# Substitutions in a nanobody modelled against a Burkholderia helix-turn-helix protein

## The starting interface

The starting design was a 113-residue nanobody (VHH) set against a helix-turn-helix domain-containing protein from the Burkholderia cepacia complex. All structures and binding changes described here were computed, and none was measured.

Target: MVFLAHPEWPLRESVRHLKKTMRLTSAEMAKLAGVSTKTIQDIEQGRSDGTVQTMNRIFGMLGLKLGVVRQNG

Starting design: QVQLVESGGGLVQPGRSLRLSCAASGYTFSFNLMAWYRQAPGKQRELVASIIYLGNTAYADSVKGRFTISRDNGKNTVYLQMNSLKPEDTAVYYCNVGLGLYWGQGTQVTVSS

Numbering is sequential along each chain and follows no antibody scheme. In CDR1, binder N32 rested on target L62, while binder L33 lay against target M22 and shared a backbone hydrogen bond with M61. CDR2 residues S50, I52, N56 and A58 surrounded target L32, and CDR3 residue L99 met target M1 and L62. Framework residues Y37, R45 and L47 reached target M22, R23 and L24, respectively.

Each variant was built on and compared with the baseline, the best design up to that point. All substitutions were in the binder.

## CDR2 and the neighboring loops

Y59N raised predicted affinity and became the baseline. Both tyrosine and the smaller asparagine only grazed target E28 from this CDR2 position. New contacts appeared elsewhere, between binder F29 and target M1 and L64, and between binder L99 and target L18, suggesting an indirect effect on how the nanobody sat.

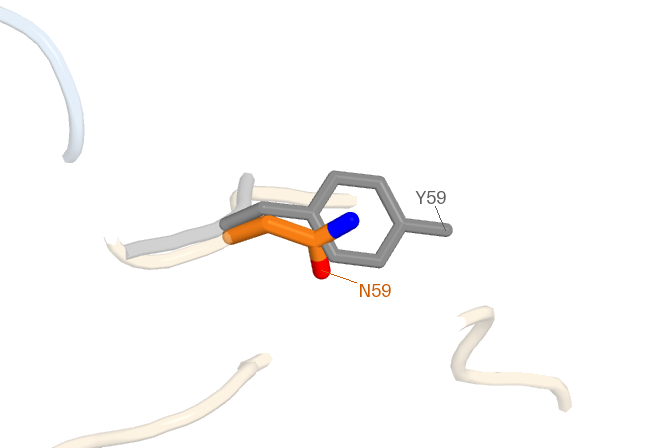
Y59N, with no target residue near enough to draw; close-ups show old side chains in gray, new ones in orange and target residues in blue. These views use one predicted model apiece and draw its polar contacts as dashes; the discussion ignores those that don't recur across predictions.

L33V+I51L was strongly disfavored by the calculation, which found no reliable binding arrangement. Binder L33 had lain against target M22 and L62, whereas I51 in CDR2 only brushed target L32. The shorter valine may have filled that hydrophobic patch poorly, although the substitutions were not separated.

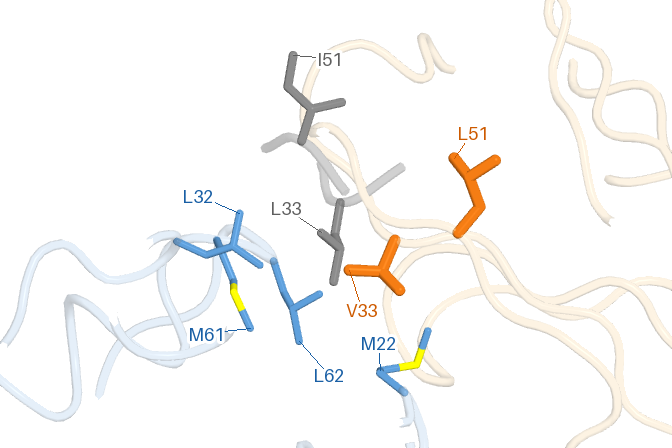
L33V+I51L with target M22, L32, M61 and L62.

With F29Q+N56Y, predicted affinity was far lower and the complex could not be modelled with confidence. Binder F29, in CDR1, had contacted target M1 and L64, and N56 had hydrogen-bonded to the backbone of target L32. Either losing a nonpolar ring or exchanging a compact amide for a bulky side chain could have been responsible.

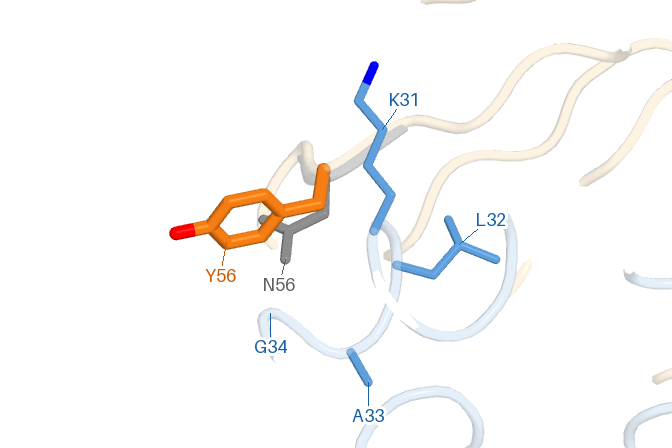
N56Y, overlaid on the baseline pose, with target K31, L32, A33 and G34.

I52V+A58S+N59Y was expected to hurt binding severely and yielded no dependable placement. Binder I52 had covered target L32 and M61, and A58 had sat against target E28 and L32. Shortening one and making the other polar plausibly weakened the packing around that leucine, but the variant also undid the favorable change at position 59.

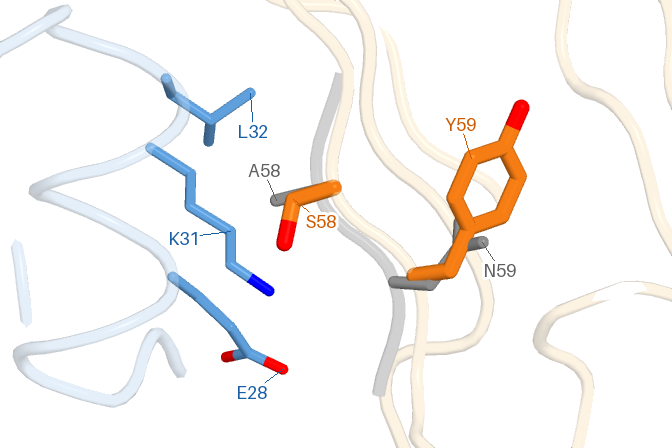
A58S+N59Y with target E28, K31 and L32.

The calculation also heavily disfavored F29Y+N59K+L99Y, leaving its position on the target uncertain. Binder F29 and L99 had both faced nonpolar residues, in the latter case target M1, L18, M22 and L62. Tyrosine hydroxyls may have been awkward in such surroundings. Any attraction between the new lysine and nearby target E28 did not rescue the variant.

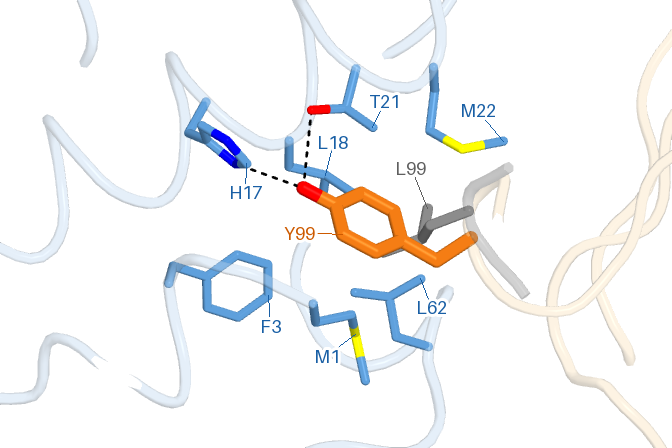
L99Y with target residues including M1, L18, M22 and L62.

Predicted affinity was lower for Y53N+T57S+N59Y, all in CDR2. Position 53 had no persistent contact before or after, and positions 57 and 59 still only skimmed the target. Binder L33 and Y37 gained contacts, but F29 left target M1 and L64. This loss accompanied the return of tyrosine at 59, mirroring the first variant without establishing a cause.

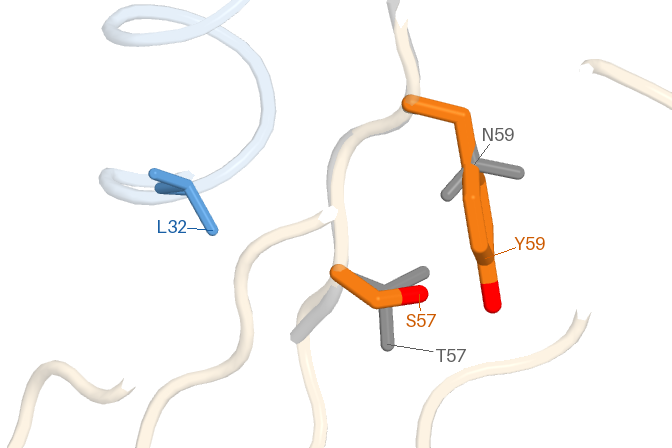
T57S+N59Y with target L32.

N32L+A58I was expected to hurt greatly, and no credible complex emerged. Binder N32 had touched target L62, and A58 had fitted against target E28 and L32. Leucine removed the hydrogen-bonding amide at one site, while isoleucine may have been too bulky for the other.

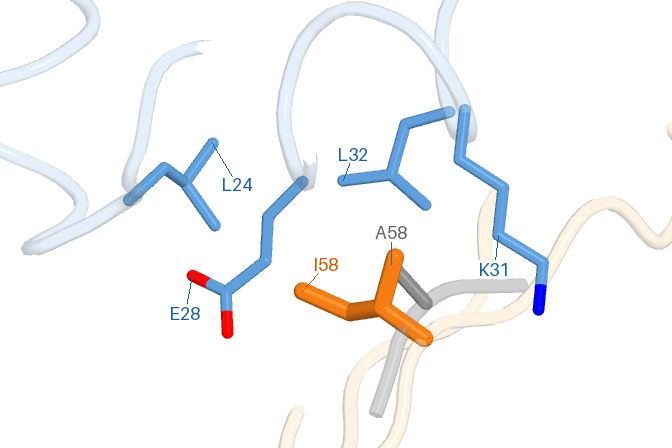
A58I with target L24, E28, K31 and L32.

## CDR3 and the hydrophobic patch

T57S+G98V+L99A was favored by the calculation and replaced the baseline. Binder S57 remained peripheral. In CDR3, V98 lightly touched target M1, where glycine had made no lasting contact, and A99 kept target M1, M22 and L62 while giving up L18.

Binder L33 regained its backbone hydrogen bond to target M61 and A58 reached target K31, although binder F29 and N32 lost packing. Redistributing bulk within CDR3 may have improved the fit, but no single substitution could be credited.

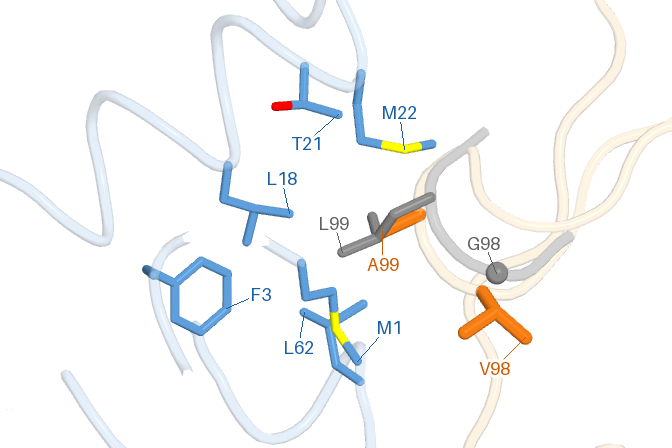
G98V+L99A with target residues including M1, L18, M22 and L62.

N96R alone lowered predicted affinity. At this CDR3 position, asparagine had grazed target M22, whereas arginine grazed T21. Binder V98 gained contact with target M22 and L62, but binder Y37 and A99 lost their packing against M22. The long, charged side chain may have disturbed the fit around this methionine.

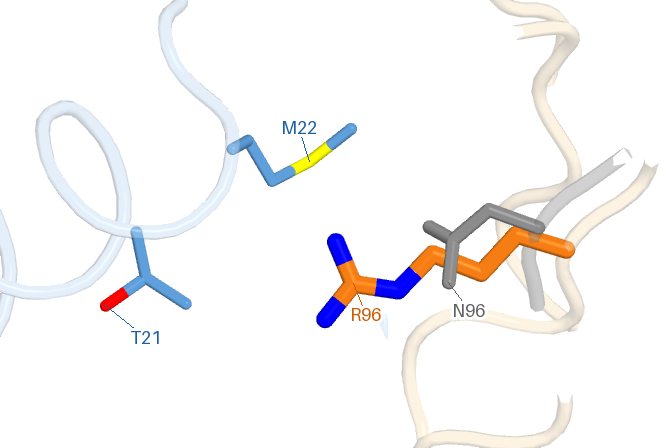
N96R with target T21 and M22.

For F31K+I52A, predicted affinity fell sharply. Binder F31, in CDR1, had made no stable contact, and the lysine only brushed target L62 and G63. Binder A52 still met target L32 and M61, though with less nonpolar surface to offer.

Binder Y53 gained contacts with target M61 and G63, while Y37 lost packing on target M22, and A99 on both M22 and L62. The binder appeared to have shifted at the expense of its hydrophobic contacts.

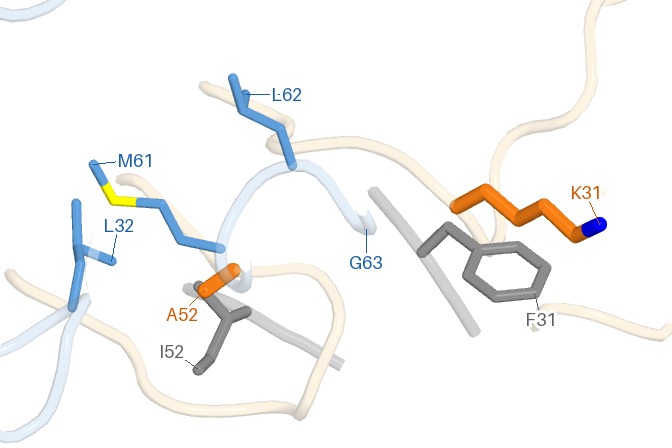
F31K+I52A with target L32, M61, L62 and G63.

I52T+N59Y+L101E was expected to hurt binding. The smaller, more polar binder T52 kept target L32 but lost M61, and position 59 remained marginal. In CDR3, E101 formed a hydrogen bond to the backbone of target M1, where leucine had lacked a regular partner. That bond apparently did not offset the CDR2 changes.

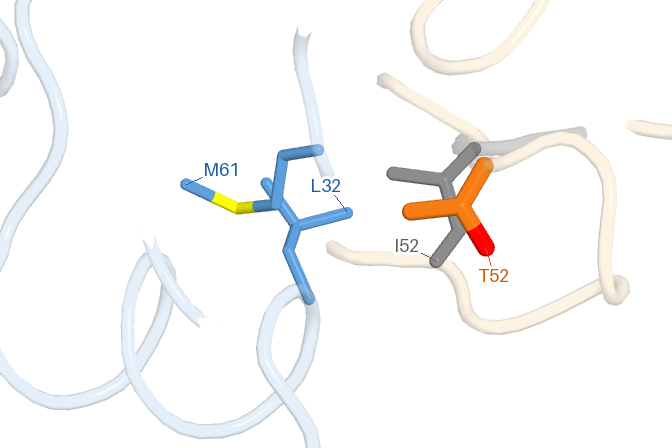
I52T with target L32 and M61.

## CDR1 and the surrounding positions

The calculation strongly disfavored L33T+I51H+V98P and could not place it reliably. Binder L33 had contacted target M22 and L62 and hydrogen-bonded to the M61 backbone, whereas I51 and V98 had touched the target only lightly. Threonine reduced the nonpolar surface at 33, though histidine or proline could also have altered the loops.

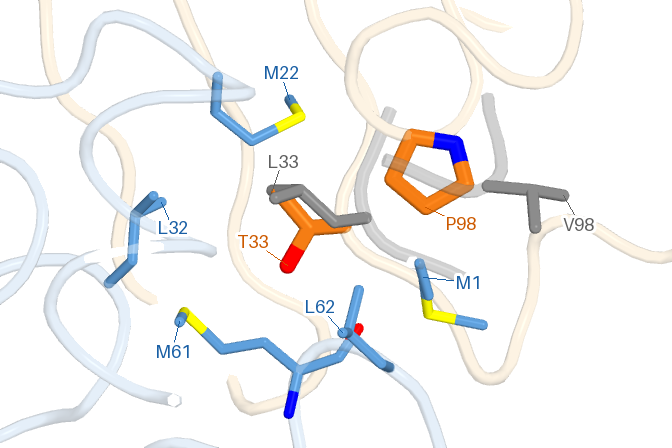
L33T+V98P, overlaid on the baseline pose, with target M1, M22, L32, M61 and L62.

L33R by itself gave far lower predicted affinity and no trustworthy model of the complex. Leucine had matched the nonpolar side chains of target M22 and L62, among which an arginine charge would be costly to bury. Together with the valine and threonine variants, this suggested that both size and hydrophobicity mattered here.

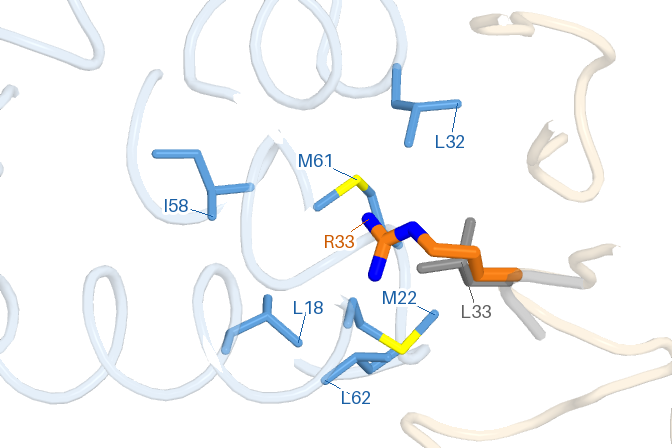
L33R, overlaid on the baseline pose, with target residues including M22, L32, M61 and L62.

S30L+L54G+L101E, spanning all three CDRs, was expected to help and was carried forward. None of these positions held a consistent target contact before or after. Binder N32 came to rest on target L62 and G63, while A99 lost L62. The contacts gave no direct explanation, and a change in loop shape was one possibility.

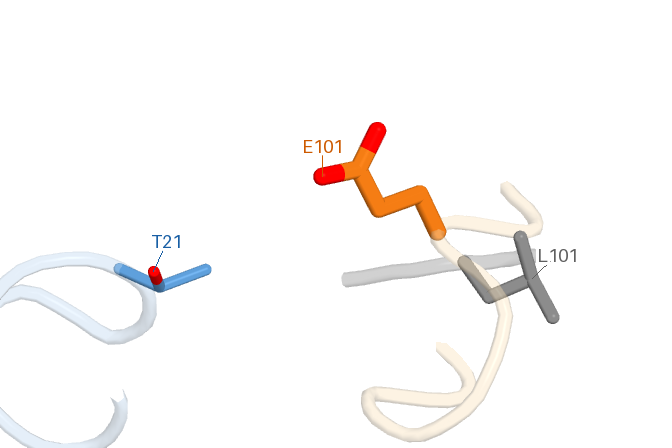
L101E with target T21.

Predicted affinity was higher with Y53S+A99L, which became the baseline. Binder position 53 stayed out of steady contact, and the restored L99 lightly touched target M1, L4 and L62, where alanine had rested on M1.

Binder N32 now hydrogen-bonded to the backbones of target G60 and M61 and lay against M61, while I52 lost target L32. The new bonds, well suited to an amide, may have accounted for the gain, but could not be traced to either substitution.

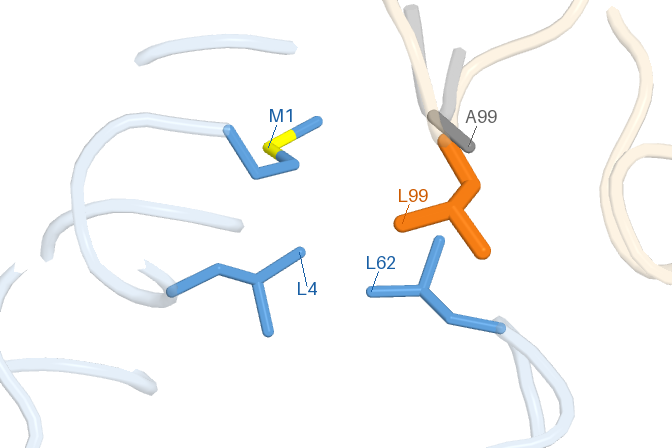
A99L with target M1, L4 and L62.

N32F+N56K+L99F was expected to hurt substantially. Binder F32 kept target L62 and G63 but lost the hydrogen bonds to G60 and M61. Likewise, binder K56 stayed against target L32 without bonding to the K31 and L32 backbones.

Binder F99 packed more extensively, on target M1, F3, L4 and L62, and R45 and I52 regained contacts. However, binder V98 and E101 lost their contacts with target M1, and Y37 its packing on M22. The added packing seemingly could not replace what was lost.

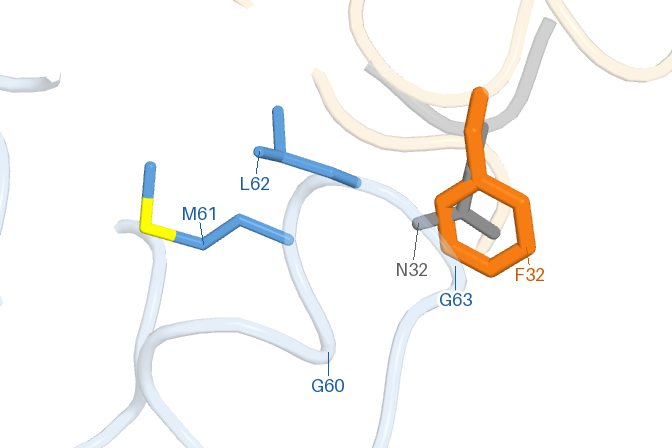
N32F with target G60, M61, L62 and G63.

With N32G+L33T+L99M, predicted affinity dropped steeply and the binding mode was unresolved. Glycine removed the binder amide that had bonded to target G60 and M61, and threonine shortened the side chain lying on target M22, M61 and L62. These seemed likelier causes than methionine at the lightly engaged position 99.

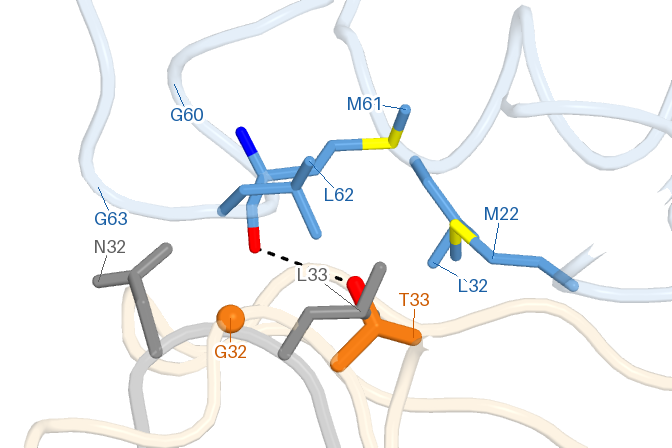
N32G+L33T with target residues including M22, G60, M61 and L62.

L33P+A58V+L99Y was strongly disfavored by the calculation, with no convincing docked arrangement. Proline lacks a backbone NH and restricts the chain, which could have disrupted the bond between binder 33 and target M61. Valine added bulk against target E28, K31 and L32, and tyrosine enlarged a residue near target M1, L4 and L62. Their effects were not separable.

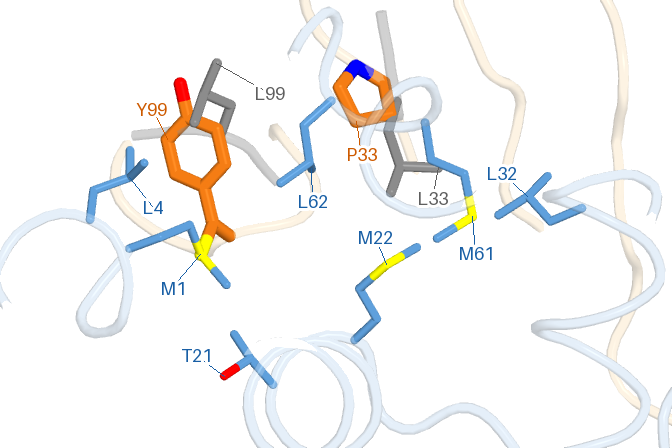
L33P+L99Y with target residues including M1, M22, M61 and L62.

## The resulting interface

The best design was the baseline established by Y53S+A99L. It differed from the start by S30L+Y53S+L54G+T57S+Y59N+G98V+L101E, with position 99 back at leucine. Its predicted affinity was far higher, and its interface was modelled with confidence.

Final design: QVQLVESGGGLVQPGRSLRLSCAASGYTFLFNLMAWYRQAPGKQRELVASIISGGNSANADSVKGRFTISRDNGKNTVYLQMNSLKPEDTAVYYCNVVLGEYWGQGTQVTVSS

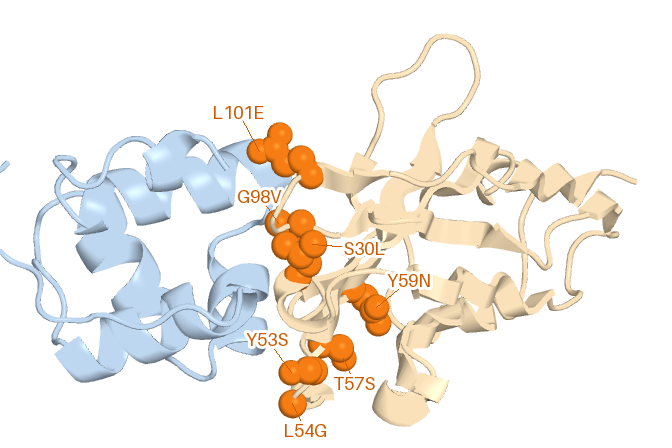
The final complex, with the target in pale blue, the binder in pale orange and side chains that differ from the start as orange spheres.

The predictions favored nonpolar cover for target M1, M22, M61 and L62, supplied by leucine at binder 33, isoleucine at 52 and valine at 98. Around target L32 they favored small residues, binder S50 and A58. Asparagines at binder 32 and 56 bonded to the target backbone at G60/M61 and K31/L32, respectively. Binder Y37 and E101 added hydrogen bonds to the backbones of target M22 and M1, while framework Q44 bonded to target R23 and L47 covered target L24. Asparagine was preferred over tyrosine at the marginal binder position 59.

On this evidence, the clearest things to avoid were arginine at binder 33 or 96, each tested alone. Other replacements of binder L33, shortening I52, changing A58, removing either backbone-binding asparagine and placing an aromatic residue at 99 were also disfavored, though only in combinations. Overall, the calculation favored keeping the closely fitted hydrophobic center and its backbone hydrogen bonds while adjusting the residues around them.